The site on this pentapeptide repeat protein is an awkward mix: acidic and basic side chains sit close together across strands and loops, with only a little hydrophobic surface nearby. A binder, here a nanobody, has to pay for displacing water from those polar groups. All structures and outcomes below are computed predictions, and none has been measured.

Target: MMTYFIDNYPEEEYRAQTFEQLTIQAEQITHKTLDECVFQECTFQETRFHGCRFLHCTFKHCDFQLISVKDCTFMNARFEDSRVIGVNWIEASWPARGLLNSLHFVRCVLNHSTFMGLPLKKATFQACLAKDVDFTEANLTQADCTNTDFSQSRFFHTNLTQADFSRARNYAIAAHLNTLKKTKFSLPDAMALLYSLDIMLNE

Starting nanobody: QVQLVESGGGLVQAGGSLRLSCAASGITGPFWYMAWYRQDPGKQRALVARIYLDGAPRYDDSVKGRFTISRDNAKNTVHLQMNSLKPEDTAVYYCNAKPWDSNDNYWGQGTQVTVSS

The predicted pose of the binder on its target:
Amino acid sequence: MMTYFIDNYPEEEYRAQTFEQLTIQAEQITHKTLDECVFQECTFQETRFHGCRFLHCTFKHCDFQLISVKDCTFMNARFEDSRVIGVNWIEASWPARGLLNSLHFVRCVLNHSTFMGLPLKKATFQACLAKDVDFTEANLTQADCTNTDFSQSRFFHTNLTQADFSRARNYAIAAHLNTLKKTKFSLPDAMALLYSLDIMLNE
Amino acid sequence: QVQLVESGGGLVQAGGSLRLSCAASGITGPFWYMAWYRQDPGKQRALVARIYLDGAPRYDDSVKGRFTISRDNAKNTVHLQMNSLKPEDTAVYYCNAKPWDSNDNYWGQGTQVTVSS
């Protein structure tokens, strides 16, 4: 059964509202401000968010498939136990300084998404599956990247200063092409950094 | 190929209990959730209970307090303990599973549960 968001939620602003078990398909949702809202077990398929503001929102057990976030604002938006696949985050509106803590993903699937060039200081990518994700030129200073699988993800001119990759795996980070200042890693997976140096390791 | 095989259905008196089980084979990654649906003749399948990979359950209001869903991730199995059964619980029960990292959605063939007055 198809449910249109606008039919049930016509207002422009919602605060501390819980949205449960919505299934939204191919709808354009425009200019909503969602403040301290919680989305639980919602499915957004090919949903086009345009100019929406997600302020201190939590998305738990949600499924985001091929969504658009054009001109959306994210401030302290938290995704938990969710699938967030194939999202082009570049389309959103990002402050030039990146001073606000914007995105947090915990136990999410982020496959095929791009964060290229984004100001994501203190972002969270904890315990995620992040296959084929583009972090080229992203600012991930102090990001929590712990326990995440980064298979086939790209790190090129990425600022990883003080980022935490403890227990992360399958990353390919060329040490000379990225900023690695006080970046935390775990053995043995950190051996991947040595492979980028064109050296021979004897046992 | 992924296959879901249900077991544990049958005939039971009102007030009785049954335990449904569903075992998955042919999968190489975890399911994001496993679930039980039920279907009355001529109606759409309706969610009975769902359990996510993190162990969080969800129940339809009509079964809360009477049914308990659980999963064993090592064995790729899901169970539905059905207590205090009522005649209105009579239906075909289907196992359902959704992978963590794909858009696939798998269904079993169903198992009949019949609750007599």
């Amino acid at each position: 059964m198809m449910t249109y968001f606008i039919d049930n939620y016509p207002e422009e602003e919602y605060r501390a509202q819980t949205f449960e078990q919505l299934t939204i398909q191919a709808e354009q949702i425009t200019h909503k401000t969602l403040d301290e809202c919680v989305f639980q077990e919602c499915t957004f398929q090919e949903t086009r968010f345009h100019g929406c503001r997600f302020l201190h929102c939590t998305f738990k057990h949600c499924d985001f498939q091929l969504i658009s976030v054009k001109d959306c604002t994210f401030m302290n938006a938290r995704f938990e136990d969710s699938r967030v696949i194939g999202v082009n985050w570049i389309e959103a509106s990002w402050p030039a300084r990146g001073l606000l803590n914007s995105l947090h993903f915990v136990r999410c699937v982020l496959n095929h998404s791009t964060f290229m060039g984004l100001p994501l200081k203190k972002a969270t990518f904890q315990a995620c599956l992040a296959k084929d994700v583009d972090f080229t030129e992203a600012n991930l200073t102090q990001a929590d990247c712990t326990n995440t699988d980064f298979s086939q993800s790209r790190f090129f001119h990425t600022n990883l200063t003080q980022a935490d990759f403890s227990r992360a795996r399958n990353y390919a980070i060329a040490a000379h092409l990225n900023t690695l200042k006080k970046t935390k890693f775990s053995l043995p997976d950190a051996m991947a950094l040595l492979y980028s140096l064109d050296i021979m390791l004897n046992e | 190929q992924v296959q879901l095989v249900e077991s544990g259905g049958g005939l039971v008196q009102a007030g009785g209990s049954l335990r449904l089980s569903c075992a998955a084979s042919g999968i190489t990654g975890p399911f994001w959730y496993m679930a039980w649906y039920r279907q009355d003749p001529g109606k759409q399948r309706a969610l009975v209970a769902r359990i996510y990979l993190d162990g969080a359950p969800r129940y339809d209001d009509s079964v809360k307090g009477r049914f308990t869903i659980s999963r064993d991730n090592a064995k790729n199995t899901v169970h539905l303990q059905m207590n205090s059964l009522k005649p209105e619980d009579t239906a075909v029960y289907y196992c359902n599973a959704k992978p963590w990292d794909s858009n696939d959605n798998y269904w079993g063939q169903g198992t009949q549960v019949t609750v007599s007055s």

Numbering runs sequentially along each chain and follows no antibody scheme. Every substitution is made in the best nanobody so far, called the template.

## Variant 1: Arg50 and Tyr52

In CDR2, Arg50 goes to Thr and Tyr52 to Met. Arg50 has no consistent target contact, while Tyr52 rests against target Glu41 and His61. It would seem that the pair leaves predicted affinity much lower. No reliable binding mode emerges. Losing the aromatic ring may be responsible, though Arg50 could matter indirectly.

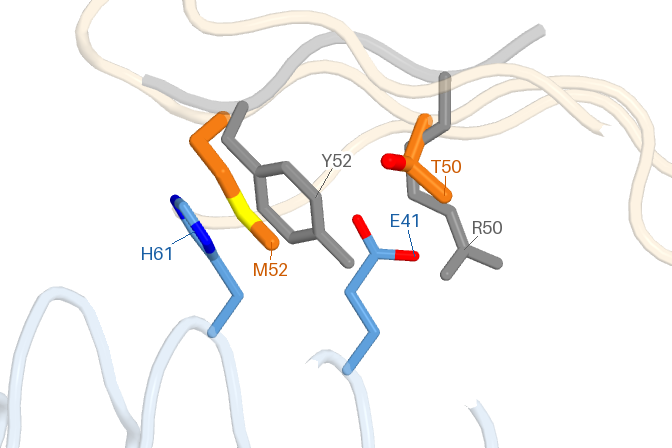
Tyr52 to Met and Arg50 to Thr near target Glu41 and His61, with old side chains gray, new ones orange and target residues blue. Here and below, any dashes link polar atoms that lie close in one sampled model; only those that persist from model to model count as bonds in the text.

## Variant 2: Ala56 and Arg58

Ala56, which grazes target His61, goes to Gln. Arg58, which hydrogen-bonds to target Gln21 and forms a salt bridge with Glu41, goes to Asn. Here's the takeaway: predicted binding deteriorates. Gln56 lies against His61 and Asn58 hydrogen-bonds to both Gln21 and Glu41, but binder Asp54 stops packing against target Asp81. Neutral hydrogen bonds may be a poor replacement for the charge pair.

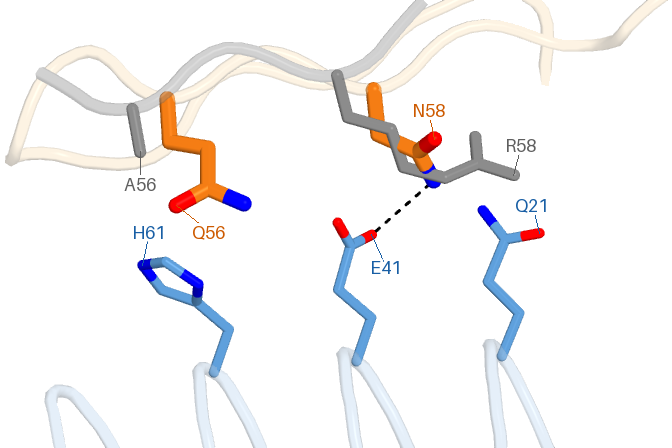
Arg58 to Asn and Ala56 to Gln, with target Gln21, Glu41 and His61.

## Variant 3: Lys98 and Ser102

In CDR3, Lys98 goes to Tyr and Ser102 to Glu. Lys98 sits near the similarly charged target Arg83, to which the Ser102 backbone hydrogen-bonds. As modelled, this variant may well bind less tightly than the template. Yet Tyr98 hydrogen-bonds to target Asp63, Gln65 and Arg83, and Glu102 keeps the backbone bond. The contacts don't explain the decline.

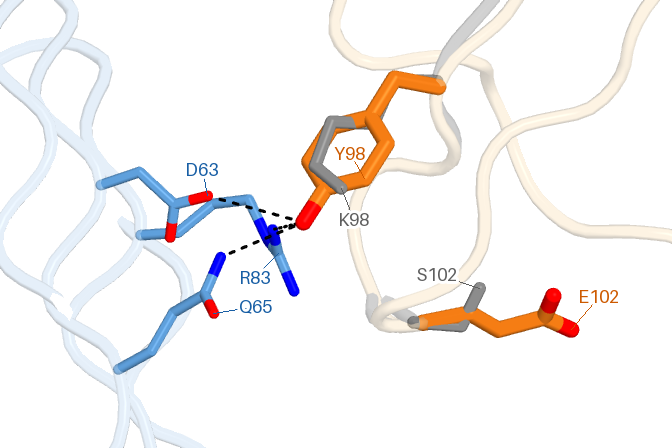
Lys98 to Tyr and Ser102 to Glu, with target Asp63, Gln65 and Arg83.

## Variant 4: Tyr52 and Arg58

Tyr52 to Gln replaces the ring on target Glu41 and His61, and Arg58 to Asn replaces the partner of Gln21 and Glu41. The computed effect on binding is strongly unfavorable, with no dependable placement. Asn58 still docks in variant 2, so losing the ring probably adds damage, although Gln56 is also absent here.

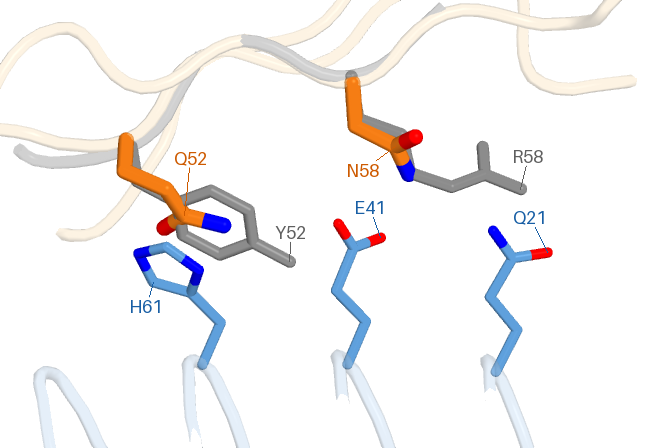
Tyr52 to Gln and Arg58 to Asn on the template's pose, with target Gln21, Glu41 and His61.

## Variant 5: Pro99 and Trp100

The binder is altered by Pro99 to Ile and Trp100 to Phe. Pro99 brushes target Arg83, while Trp100 covers target Cys108, Val109 and Leu129 and bonds to Arg83 through its backbone. The predicted grip loosens. Ile99 makes no lasting contact; Phe100 keeps the backbone bond and lies against Arg83 and Val109. Either the shifted packing or a branched residue at 99 could be responsible.

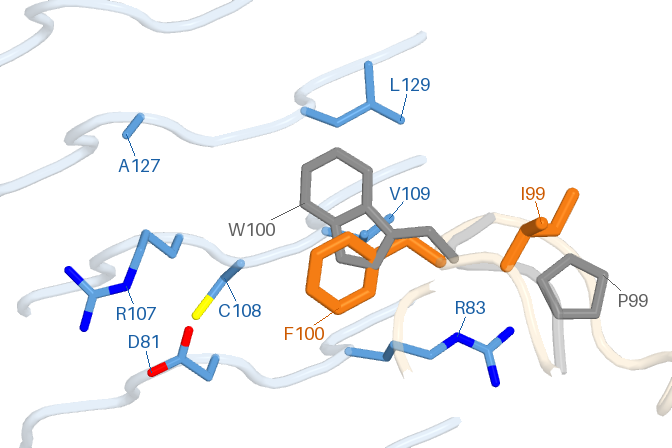
Trp100 to Phe and Pro99 to Ile, with target Arg83, Cys108, Val109 and Leu129.

## Variant 6: Arg58

Arg58 to Glu reverses the charge facing target Gln21 and Glu41. Against the target, this form is predicted to perform far worse than the template, and it finds no convincing pose. A salt bridge has probably become a repulsion between two carboxylates.

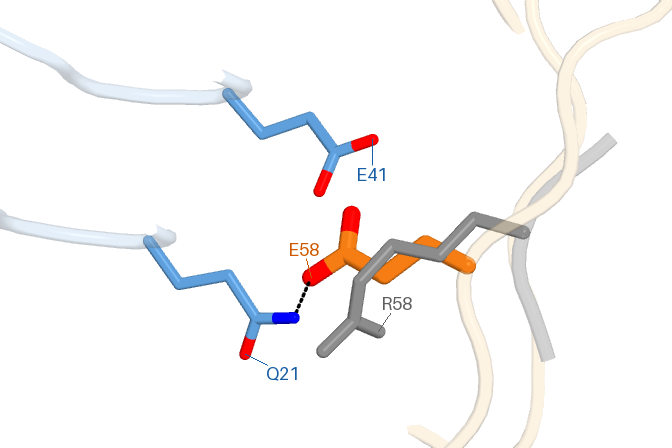
Arg58 to Glu, with target Gln21 and Glu41.

## Variant 7: Arg50 and Ser102

Arg50, with no regular target partner, goes to Tyr, and Ser102, backbone-bonded to target Arg83, goes to Leu. Predicted affinity would seem to end up much lower, and the docking becomes uncertain. The old contacts don't explain this, but both variants that change Arg50 fare badly, hinting that it supports the nanobody's own structure.

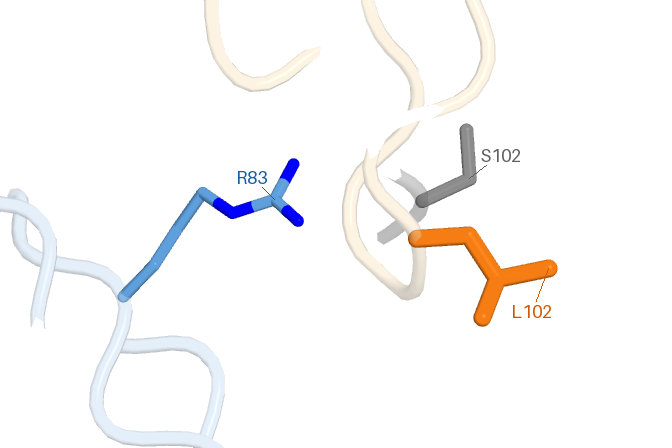
Ser102 to Leu, with target Arg83.

## Variant 8: Trp32 and Trp100

Trp32 in CDR1 goes to Thr, and Trp100 to Gln. Trp32 spans target His61, Cys62, Asp63 and Arg83 and hydrogen-bonds to the Asp81 backbone; Trp100 covers the patch around target Val109. The takeaway is that modelled binding deteriorates sharply. No clear complex forms, plausibly because small or polar side chains cannot replace the surface of two indoles.

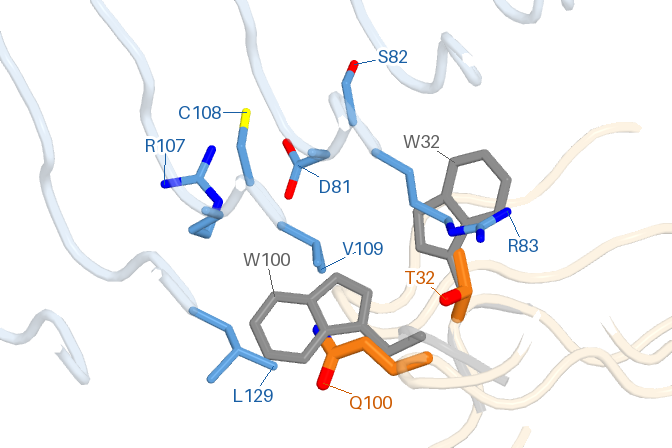
Trp100 to Gln and Trp32 to Thr on the template's pose, with target Asp81, Arg83, Val109 and Leu129.

## Variant 9: Arg58

Arg58 to Ser shortens the side chain that reaches target Gln21 and Glu41. Taken alone, it gives a variant expected to bind far less tightly than the template, with no settled pose. Serine brings no repulsion, so arginine's reach and charge seem valuable in themselves.

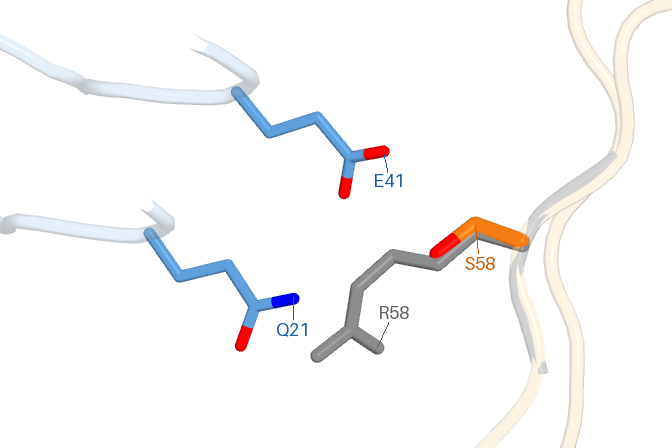
Arg58 to Ser on the template's pose, with target Gln21 and Glu41.

## Variant 10: Pro99

Pro99 to Ala changes a residue that only skims target Arg83. The predicted effect on binding is favorable, and this becomes the template. Ala99 touches Arg83 just as lightly, so direct contact doesn't account for the gain. Removing proline's backbone constraint may let CDR3 settle better.

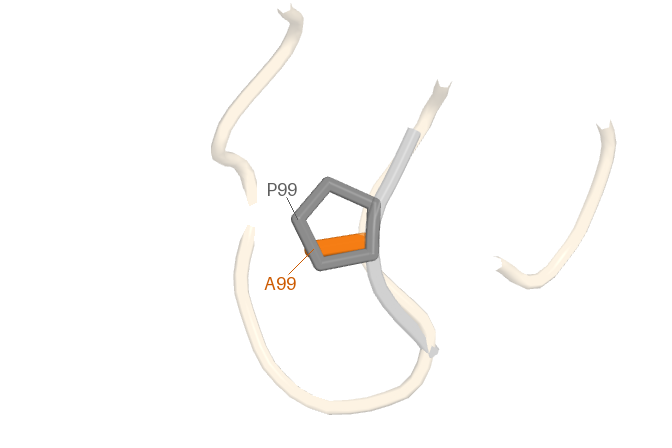
Pro99 to Ala, with no target residue close enough to draw.

## Variant 11: Asp54 and Arg58

The binder now takes Asp54 to Lys and Arg58 to Pro. Asp54 hydrogen-bonds to target His61 beside the like-charged Asp81, and Arg58 pairs with target Glu41. The modelled grip is greatly loosened, leaving no trustworthy pose. Losing Arg58 could suffice, so this says little about Lys54.

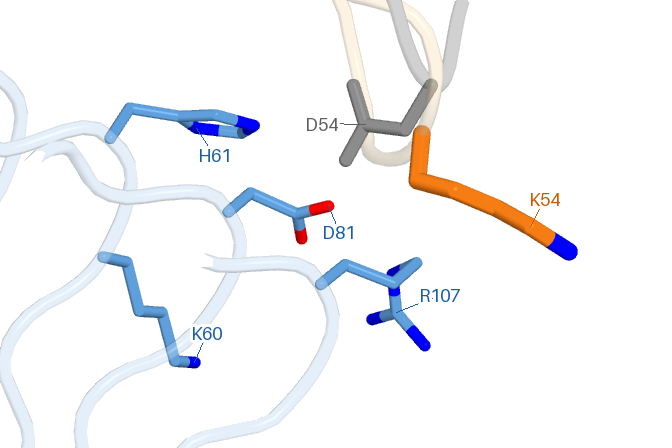
Asp54 to Lys, with target Lys60, His61, Asp81 and Arg107.

## Variant 12: Trp32 and Asp101

Trp32, lying across target His61 to Asp63 and Arg83, goes to Asp. Asp101, which touches target Leu129, goes to Val. This form performs far worse than the template in prediction and cannot be placed reliably. Asp32 likely sacrifices packing while bringing negative charge near target Asp63 and Asp81.

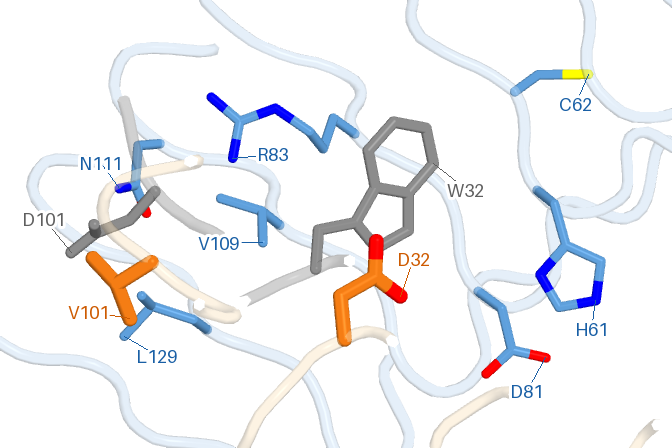
Trp32 to Asp and Asp101 to Val, with target His61, Asp81, Arg83 and Leu129.

## Variant 13: Tyr52 and Arg58

Tyr52 to Arg and Arg58 to Tyr swap the ring on target Glu41 and His61 with the charge beside Gln21 and Glu41. It would seem that the swap leaves computed affinity much lower. No credible interface remains, suggesting that each group needs its particular position.

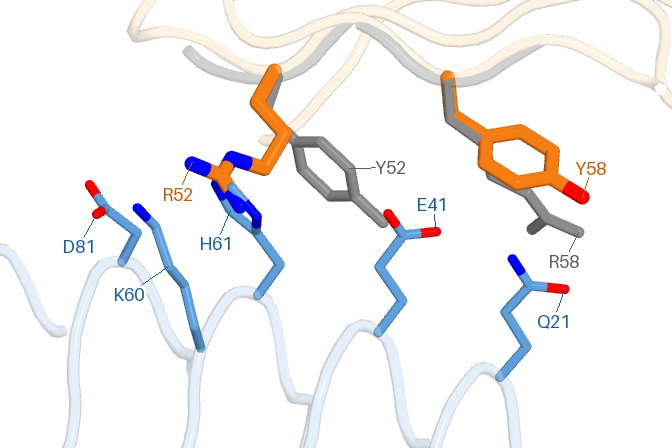
Tyr52 to Arg and Arg58 to Tyr on the template's pose, with target Gln21, Glu41 and His61.

## Variant 14: Trp32 and Ser102

Trp32 goes to Asn and Ser102 to Gln. Both original residues contact target Arg83, and Trp32 also covers His61 to Asp63. Here's the takeaway: predicted binding deteriorates severely, with no well-defined pose. The indole is the likelier loss, since glutamine could still offer the backbone bond at 102.

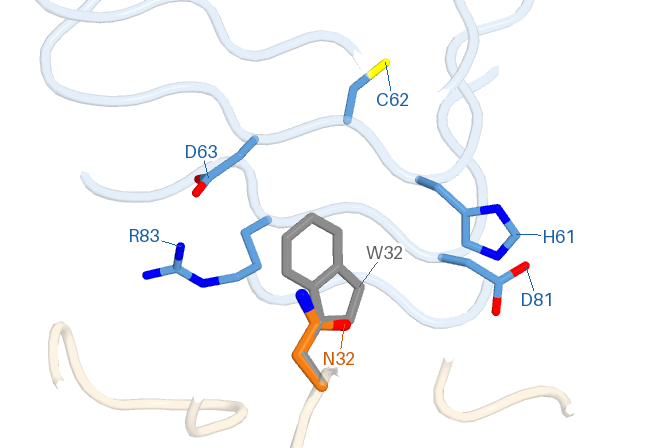
Trp32 to Asn on the template's pose, with target His61, Cys62, Asp63, Asp81 and Arg83.

## Variant 15: Asp54 and Lys98

Asp54 to Tyr and Lys98 to Ile each remove a charge near a like one, target Asp81 and Arg83 respectively. Asp54 also hydrogen-bonds to target His61. By prediction, this variant may well bind far less tightly than the template. Its placement is unresolved; perhaps the His61 bond outweighs any repulsion, or tyrosine is too bulky there.

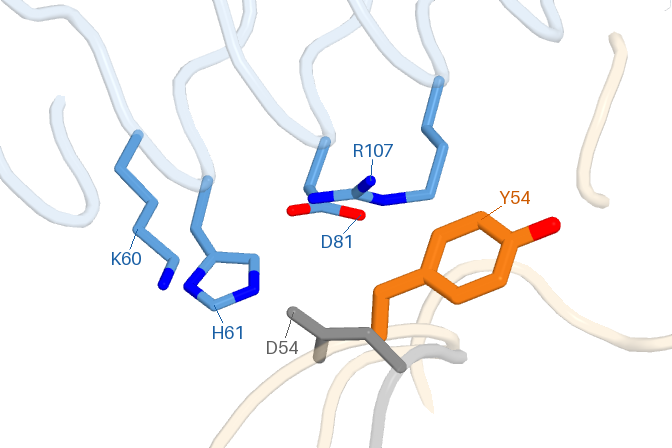
Asp54 to Tyr on the template's pose, with target Lys60, His61, Asp81 and Arg107.

## Variant 16: Trp32 and Arg58

Trp32 to Asn replaces the ring over target His61 to Asp63, while Arg58 to Lys keeps a positive charge facing target Glu41. The expected effect on binding is strongly unfavorable, and no firm pose appears. The missing indole could explain this, so lysine's suitability at 58 stays open.

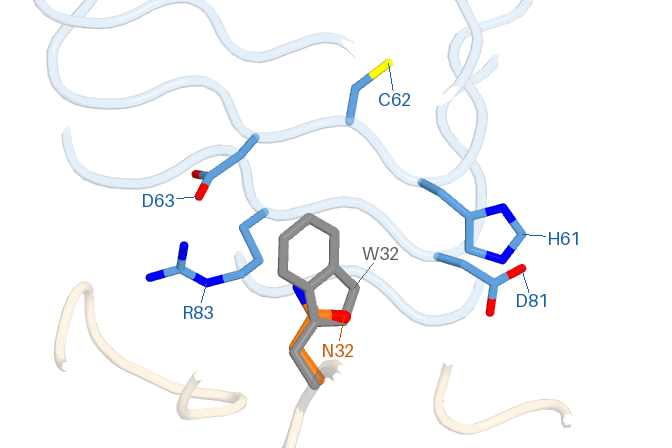
Trp32 to Asn, with target His61, Cys62, Asp63, Asp81 and Arg83.

## Variant 17: Tyr52 and Lys98

The binder is altered by Tyr52 to Trp, at the contact with target Glu41 and His61, and Lys98 to Leu, beside target Arg83. Its predicted grip tightens, and both substitutions join Ala99 in the template. Trp52 keeps the same partners, Leu98 just grazes Arg83, and a backbone hydrogen bond to Arg83 moves from binder Trp100 to Ala99. A broader ring, reduced repulsion or both may help.

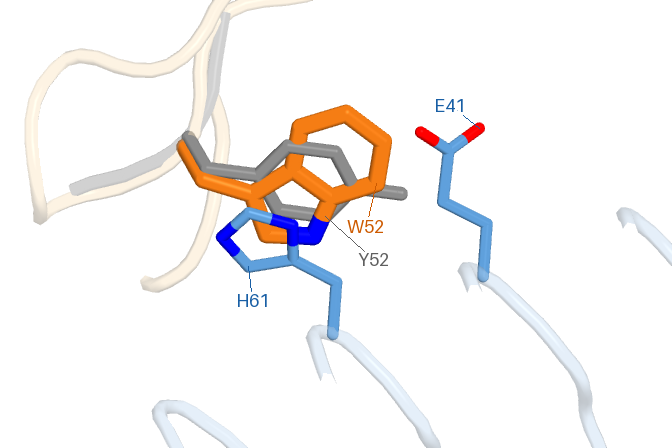
Tyr52 to Trp, with target Glu41 and His61.

## Variant 18: Ala99 and Trp100

Ala99, backbone-bonded to target Arg83, goes to Lys. Trp100, now resting on target Val109 and Leu129, goes to Leu. Against the target, this form is predicted to perform better than the template, and both substitutions are kept. Lys99 retains the backbone bond and Leu100 packs only against Val109, so the contacts offer no clear reason for the gain.

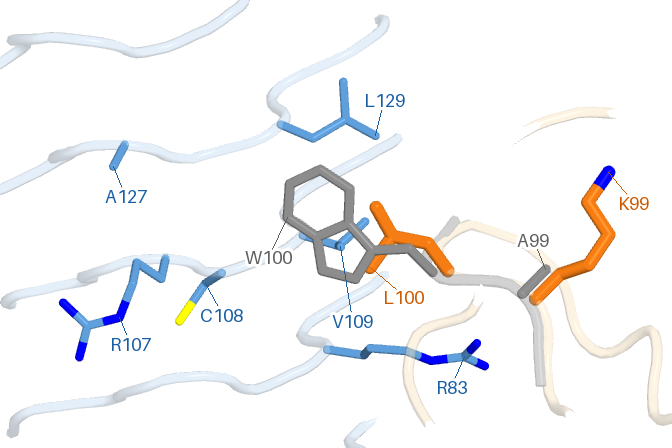
Trp100 to Leu and Ala99 to Lys, with target Arg83, Val109 and Leu129.

## What the target wants

The best design is variant 18, predicted to bind far better than the start. It carries Tyr52 to Trp, Lys98 to Leu, Pro99 to Lys (by way of Ala) and Trp100 to Leu.

Final nanobody: QVQLVESGGGLVQAGGSLRLSCAASGITGPFWYMAWYRQDPGKQRALVARIWLDGAPRYDDSVKGRFTISRDNAKNTVHLQMNSLKPEDTAVYYCNALKLDSNDNYWGQGTQVTVSS

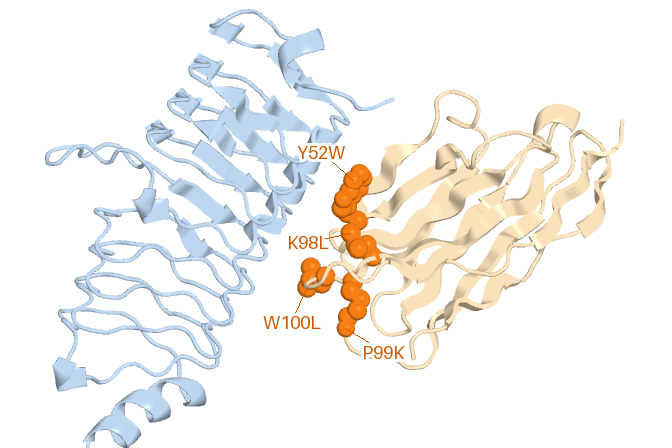
The final complex, with the target pale blue, the binder pale orange and side chains that differ from the start as orange spheres.

The predictions favor an aromatic core around target His61: binder Trp32, plus Trp or Tyr at 52. Beside it they favor Arg58, paired with target Glu41, and Asp54, hydrogen-bonded to His61. Of these, only Arg58 is tested by single substitutions, so its case is the firmest.

In CDR3, they favor hydrogen bonds to target Arg83 from the backbone at 99 and 102 and from Asn103, which also reaches target Gln65. Leu suits 98 alongside Trp52, Ala or Lys works at 99, and Leu100 suffices against target Val109 alongside Lys99, while Asp101 touches target Leu129.

Avoid acidic or small residues at 58 and small polar ones at 32, and be wary of removing the ring at 52 or replacing Arg50 or Asp54. Extra hydrogen bonds alone are no promise of better predicted binding here.